# Fitting antibody loops to a Streptomyces surface antigen domain

This site on a Streptomyces surface antigen domain-containing protein poses a problem of polarity. Its strands are rich in serine and threonine, with scattered charges and little exposed hydrophobic surface. A binder must replace the hydrogen bonds these groups make with water while still finding something to pack against.

Target sequence: MTAGALAVLSVLLSVPSAEATGSAARQGNRITVYGSGLHVDSVTTARTPHRIHAQALLTLREKNGKRKRNLRGWTSADTNGDTDHTSWSINENFPNGSRLCTEWKDLSGQILPGMACMIIHR

Starting antibody Fv: VH: EVQLVESGAEVKKPGSSVKVSCKASGGNFRFHYFSWVRQAPGQGLEWMGRIHSFFGQIRYAQKFQGRVTITADESTSTAYMELSSLRSEDTAVYYCARTREEPSNSAMGYWGQGTTVTVSS VL: QSALTQPASVSGSLGQSVTISCTGTSSDSGYLANVSWYQQHPGKAPNLMIYDSTRASGVSNRFSGSKSGNTASLTISGLQAEDEADYYCSSITISNKVVFGGGTKLTVL

Predicted starting complex, target first:
Amino acid sequence: MTAGALAVLSVLLSVPSAEATGSAARQGNRITVYGSGLHVDSVTTARTPHRIHAQALLTLREKNGKRKRNLRGWTSADTNGDTDHTSWSINENFPNGSRLCTEWKDLSGQILPGMACMIIHR
Amino acid sequence: EVQLVESGAEVKKPGSSVKVSCKASGGNFRFHYFSWVRQAPGQGLEWMGRIHSFFGQIRYAQKFQGRVTITADESTSTAYMELSSLRSEDTAVYYCARTREEPSNSAMGYWGQGTTVTVSS
Amino acid sequence: QSALTQPASVSGSLGQSVTISCTGTSSDSGYLANVSWYQQHPGKAPNLMIYDSTRASGVSNRFSGSKSGNTASLTISGLQAEDEADYYCSSITISNKVVFGGGTKLTVL
């Protein structure tokens, strides 16, 4: 069981994937990272409820939540129903344990609740 | 580097359709907006619509709603724009354009050289 | 009438500064979200110069963009002969569509 399960997972993980590496959500904000291992192809983010001219920010954060740097600046969203969304092409390797987070603001510049983060790991 | 190569010039009769292609290279085709912008002789730039290559969301300018179809094919890294029911006012240069990587998803940082479409009877 | 209003033409002498305005004129476009500026020389595709307040890669620091209320501005300092071109602003509407201004012809005297 355990050895066979690991072999099956190893075979599955050996194929490059366009599927999400992982996803996380907090208070209506969802971050999805696409890639494999420490390599990030892209990041998408979605937020409900919709806000007119909402913008999303992609940051690299320290464990304590402090912003280390902006990976992508405030970016316009498109809207599908009650959901705002945008995406970024990244094509970059990150150190093990890197924390990628998205947050949103509305038209007035008010930061919306629900910063969502994903940890990049082996 | 990102390059956008459009299909060649077209001469069309009124009432027909034209389909212009825009082949992208040098970047990730996925995760970007591809826009079509036209410019009639002596006139300004006119946005026709765009498609998001990953989400598939399409927006058309009101003026072209019902006559324009924009598509993208990831397997060939090619975006397309088809304009139907052509008339002489559709004579223009048709550009494809792709948004930049960051921070704006609306700024068109990469442009094809344009496709001249002439509609004459 | 274009949803973004630009002057039809502006002119300036070599070495001077000029400013080109872009004003939102409707409720759908009056907020001027994500303003970009494009330069177009005759027979060429447009070239992105400014997005929001940031210069695109390779664009001279003689070009700068700003926004106040429903008006965005492109300022070109130290005018050179090659700056003679058409300039377009663009914005995103509330319905997530792109609009262009009518364009401004810059003549360098």

HC and LC mark the antibody's heavy and light chains, and residues without a chain label belong to the target. Numbering is sequential along each chain. Nothing here is measured: the structures are predictions, and every binding outcome is inferred from them. Each step modifies the baseline, the best design so far.

## The heavy chain along the strands

Step 1 combines HC His52Lys, HC Arg100Tyr, HC Asn105Arg and LC Ala33Leu. HC His52 hydrogen-bonds to Ser87, while HC Asn105 bonds to Thr86 and rests against Thr75. HC Arg100 has no consistent partner, and LC Ala33 grazes His53.

The variant comes out behind in the prediction and is dropped. It cannot be placed reliably on the target, but long cationic side chains may be poor substitutes for compact hydrogen-bonding ones here.

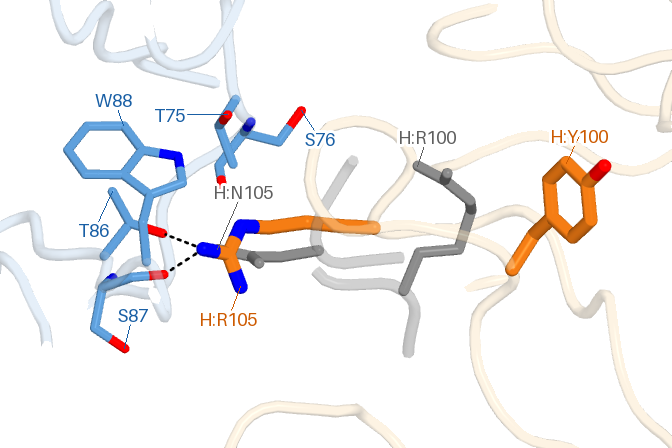
HC Asn105Arg and HC Arg100Tyr near Thr75, Thr86 and Trp88, with old side chains gray, new ones orange and target residues blue. These views use one predicted model apiece and draw its polar contacts as dashes; the text counts only contacts that most of the models share.

Step 2 makes HC Arg30Tyr and HC Arg59Tyr. The first arginine only brushes Ala18, whereas the second forms a salt bridge with Asp78 and a hydrogen bond to the Thr79 backbone.

The pair is predicted to be harmful, so the baseline stays. No dependable pose emerges, although tyrosine's inability to supply that salt bridge is a plausible cause.

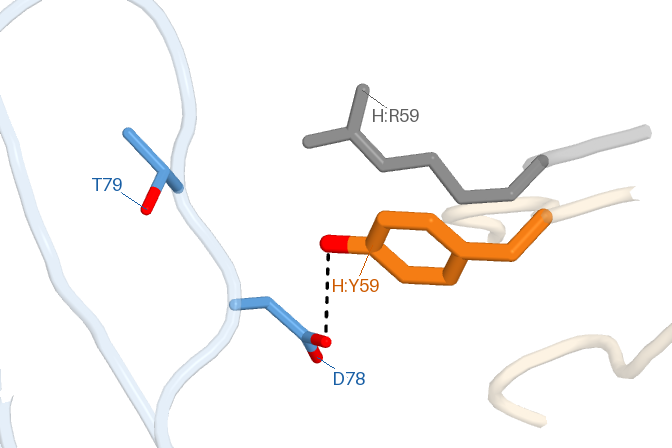
HC Arg59Tyr beside Asp78 and Thr79.

## Between His53 and Asp78

Step 3 pairs HC Glu101Asp with LC Asn96Tyr. The glutamate skims Arg72, Trp88 and Ser89. The asparagine lies against Asp78 and hydrogen-bonds to Thr79 and the Ala77 backbone.

This design comes out far ahead in the prediction, and both substitutions enter the baseline. LC Tyr96 spreads across His50, His53, Asp78 and Thr79 and bonds to the His53 backbone, while HC Asp101 remains peripheral. A ring spanning two target segments is the likelier explanation, though neither substitution is tested alone.

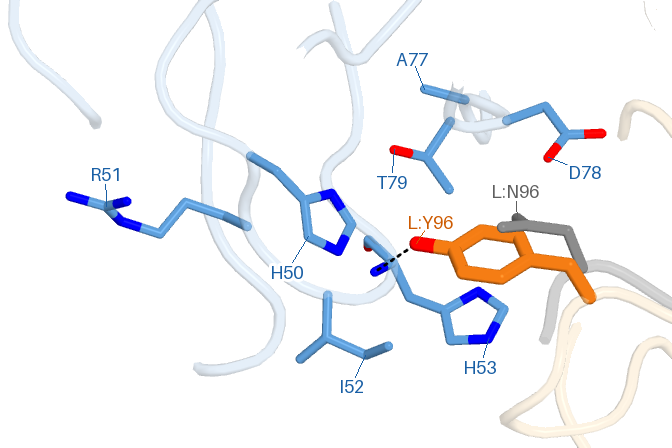
LC Asn96Tyr among His50, His53, Asp78 and Thr79.

Step 4 introduces HC Arg59Lys and LC Tyr96Arg, replacing both the arginine that pairs with Asp78 and the ring that reaches His53.

The prediction puts this variant far behind, and it is discarded. With no trustworthy pose, the cause is uncertain, but a flexible arginine probably cannot reproduce tyrosine's broad packing.

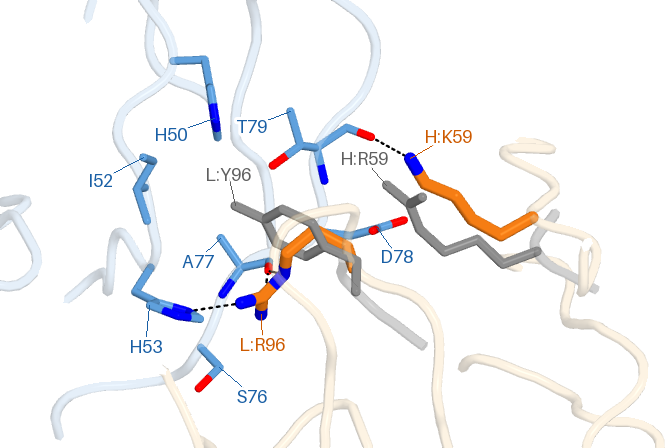
LC Tyr96Arg and HC Arg59Lys near His53, Asp78 and Thr79.

Step 5 brings together HC Gln57Ile, LC Tyr31Arg, LC Ala33Leu and LC Ile94Met. The glutamine has only glancing contacts around Asp78 and Asn80, and the alanine has no steady partner. LC Tyr31 rests on His53 and Leu107, while LC Ile94 touches Ile52 and bonds through its backbone to His53.

The set is predicted to be helpful, and all four carry forward. HC Ile57 packs against Asp78 and Asn80, LC Leu33 and LC Met94 each meet His53 and Leu107, and LC Arg31 retains the Leu107 contact. Elsewhere, HC Asn28 gains a hydrogen bond to Asp41. Aliphatic side chains filling loose spaces may explain the shared gain.

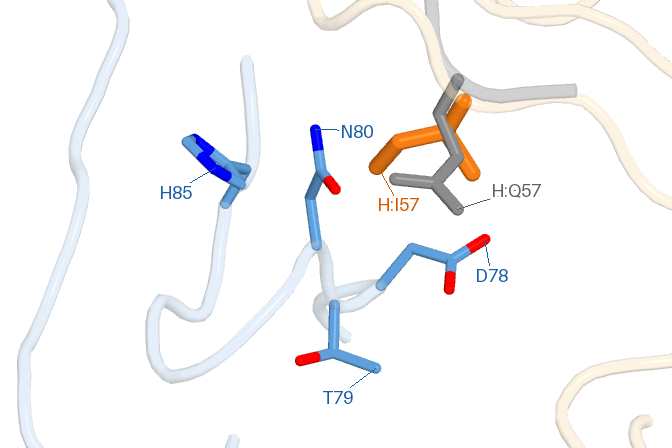
HC Gln57Ile with Asp78, Thr79, Asn80 and His85.

Step 6 tries HC Ile57Ser and LC Tyr96Leu. The isoleucine covers Asp78 and Asn80, and the tyrosine now touches Ile52 as well as its earlier partners.

Predicted to be very harmful, the pair is set aside. HC Ser57 adds a hydrogen bond to Asp78 but gives up Asn80. LC Leu96 reaches only His53 and Asp78, without the backbone bond, and several heavy-chain contacts elsewhere disappear. The new polar bond apparently cannot repay these losses.

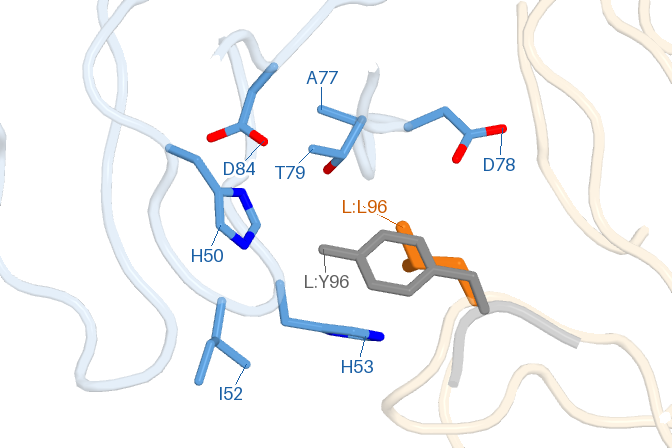
LC Tyr96Leu near His50, Ile52, His53 and Asp78.

In step 7, HC Asn105Val replaces a residue now loosely adjoining Ser76, Ala77 and Asp78, and LC Leu33Ser replaces one nestled against His53 and Leu107.

The result falls behind in the prediction and is not kept. HC Val105 packs against Ser76, but LC Ser33 scarcely reaches His53, and LC Asn34 loses its hydrogen bond to Ser76. Thinner coverage of His53 may contribute.

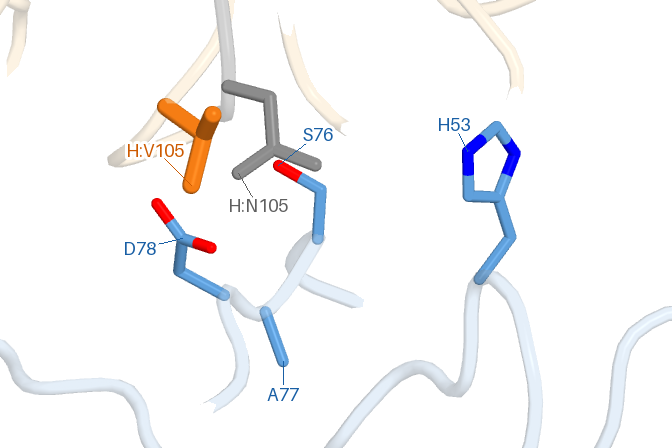
HC Asn105Val beside Ser76, Ala77 and Asp78.

Step 8 applies LC Ile92Leu and LC Tyr96Trp. Both old residues touch His53, with the tyrosine also spanning His50, Ile52, Asp78 and Thr79.

The variant comes out far behind in the prediction, leaving the baseline intact. LC Leu92 still meets His53, but LC Trp96 keeps only His53 and Asp78 and lacks the backbone hydrogen bond. This suggests that tyrosine's shape and hydroxyl matter more than aromatic bulk.

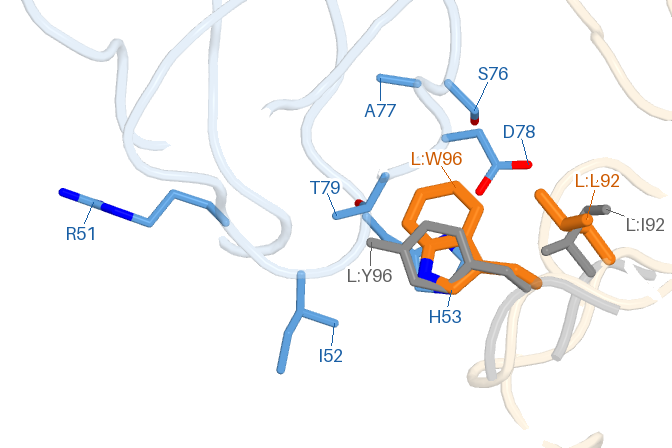
LC Tyr96Trp and LC Ile92Leu around Ile52, His53 and Asp78.

## The stretch from Arg72 to Thr79

Step 9 makes HC Glu102Asp and LC Asn34Tyr. The glutamate lies along Arg72 and bonds to the Gly73 backbone, and the asparagine bonds to Ser76.

The pair is predicted to be harmless but no real help, so the baseline stands. HC Asp102 keeps Arg72, LC Tyr34 leans on Gln55 and Ser76, and the HC Asn105 backbone gains a bond to Ser76. These new contacts may offset the lost hydrogen bonds.

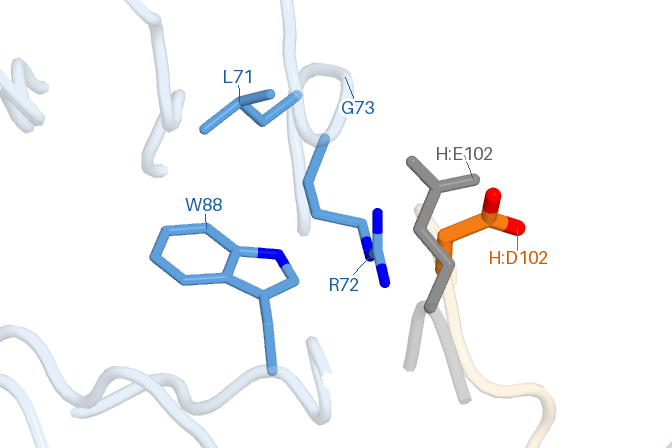
HC Glu102Asp near Arg72, Gly73 and Trp88.

Step 10 combines HC Pro103Gln, HC Asn105Pro, LC Asn34Tyr and LC Lys97Pro. The old heavy-chain residues skim Thr75 through Asp78, LC Asn34 bonds to Ser76, and LC Lys97 makes no lasting contact.

Together they are predicted to be very harmful, and none is retained. HC Pro105 meets Ser76, while the other new residues touch little or nothing. LC Tyr96, although unchanged, loses its hold on Ile52 and His53. The new prolines may distort the loops, particularly the one next to that tyrosine.

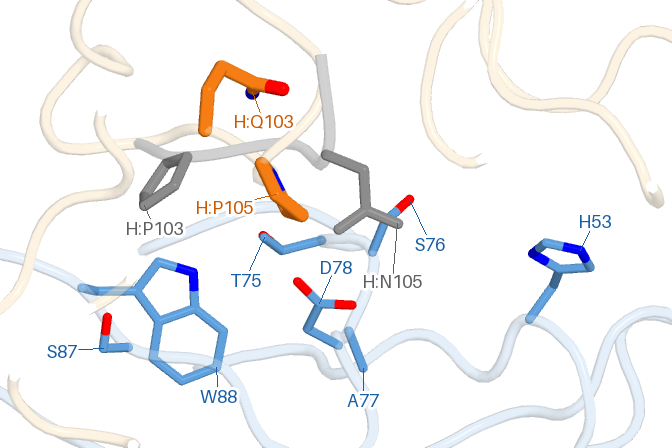
HC Asn105Pro and HC Pro103Gln near Thr75, Ser76 and Ala77.

Step 11 couples HC Arg30Leu, at a position with no steady partner, to HC Arg59Lys, where arginine engages Asp78 and the Thr79 backbone.

This variant lands behind in the prediction and is dropped. Lysine preserves both interactions, and HC Leu30 merely brushes Pro16 through Ala18. The contacts do not clearly explain the decline.

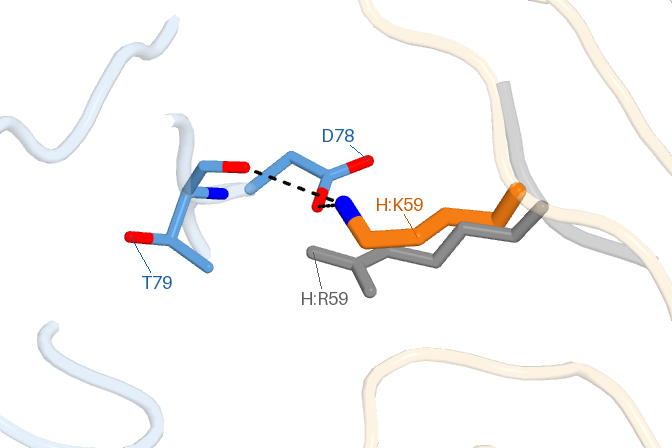
HC Arg59Lys beside Asp78 and Thr79.

Step 12 joins HC Glu102Asp with HC Pro103Gln. The glutamate contacts Arg72 and the Gly73 backbone, and the proline grazes Thr75.

The prediction places this pair ahead, and both join the baseline. HC Asp102 stays against Arg72 and HC Gln103 touches the target only lightly, but neighboring HC Ser104 gains hydrogen bonds to Thr86 and the Ser87 backbone. Removing proline alongside the shorter acid may let the loop settle onto the strand. Each substitution has appeared in other company without a gain, so context seems to matter.

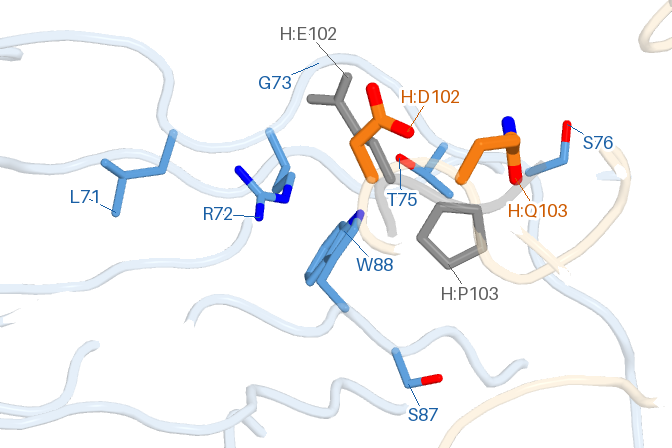
HC Glu102Asp and HC Pro103Gln near Arg72, Thr75 and Ser87.

## The aromatic and charged residues around Asp78

Step 13 introduces HC Tyr33Trp, HC Arg50Pro, HC Asp102Leu and HC Asn105Leu. The tyrosine hydrogen-bonds to Asp78, and the arginine forms a salt bridge with it. The aspartate rests on Arg72, while the asparagine lies against Ser76 and Ala77 and bonds to the Ser76 backbone.

The set is predicted to be very harmful and is rejected. No reliable pose is available. Stripping polar partners from a polar surface could be responsible, as could backbone strain from proline.

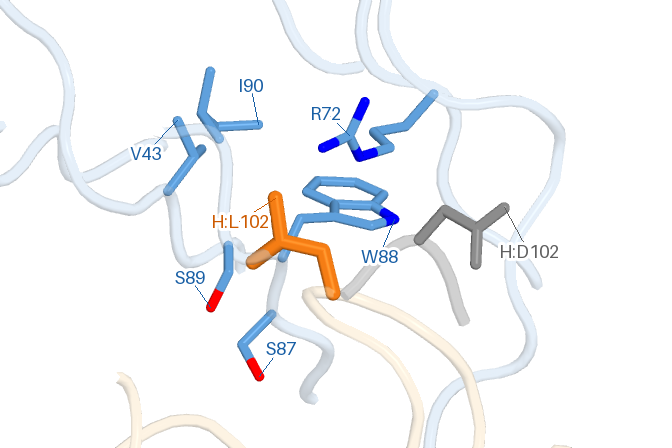
HC Asp102Leu near Arg72 and Trp88, with the variant laid onto the earlier design's pose.

Step 14 makes HC Phe55Asp, HC Ile57Tyr, LC Asn34His and LC Tyr96Leu. The phenylalanine covers Thr44 and His85 through Ser87, and the isoleucine meets Asp78 and Asn80. The asparagine bonds to Ser76, and the tyrosine bridges the His53 loop and Asp78.

The variant comes out far behind in the prediction, and the baseline holds. Its position on the target is unresolved, but losing two broadly packed rings is a plausible cause.

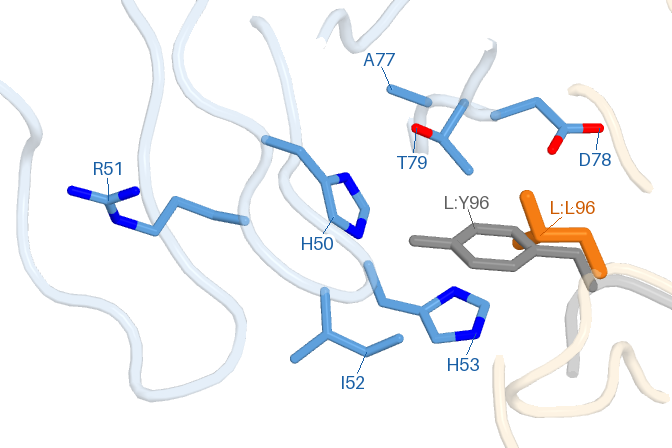
LC Tyr96Leu near His50, His53 and Asp78, with the variant overlaid on the earlier design's pose.

## What this target wants

The best design overall is the one from step 12, which comes out far ahead of the start in the prediction and has a confidently modelled interface. It carries HC Gln57Ile, HC Glu101Asp, HC Glu102Asp, HC Pro103Gln, LC Tyr31Arg, LC Ala33Leu, LC Ile94Met and LC Asn96Tyr.

Final sequence: VH: EVQLVESGAEVKKPGSSVKVSCKASGGNFRFHYFSWVRQAPGQGLEWMGRIHSFFGIIRYAQKFQGRVTITADESTSTAYMELSSLRSEDTAVYYCARTRDDQSNSAMGYWGQGTTVTVSS VL: QSALTQPASVSGSLGQSVTISCTGTSSDSGRLLNVSWYQQHPGKAPNLMIYDSTRASGVSNRFSGSKSGNTASLTISGLQAEDEADYYCSSITMSYKVVFGGGTKLTVL

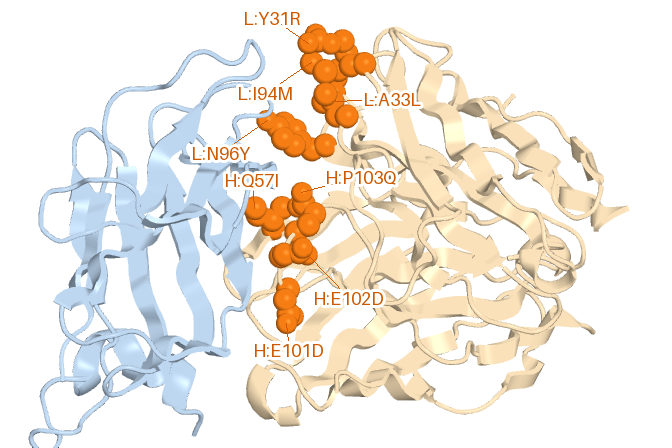
The whole final complex, with the target pale blue, the binder pale orange and side chains that differ from the start shown as orange spheres.

The predictions most consistently favor tyrosine at LC 96, linking the His53 loop to Asp78 and Thr79. They also favor designs with aliphatic packing at HC 57, LC 33 and LC 94, and with Asp78 held by HC Tyr33, HC Arg50 and HC Arg59. Along the strands, the preferred model uses HC Phe31, HC Phe54 and HC Phe55 for coverage, with compact polar residues at HC 52, HC 104 and HC 105 supplying hydrogen bonds and an acid at HC 102 beside Arg72.

The predictions disfavor combinations that replace LC Tyr96, even with tryptophan, or HC Arg59, even with lysine. They also disfavor those that shrink the aliphatic contacts to serine or add prolines at or beside contact residues. Because every substitution arrives with others, these preferences are firmer for the combinations than for any single position.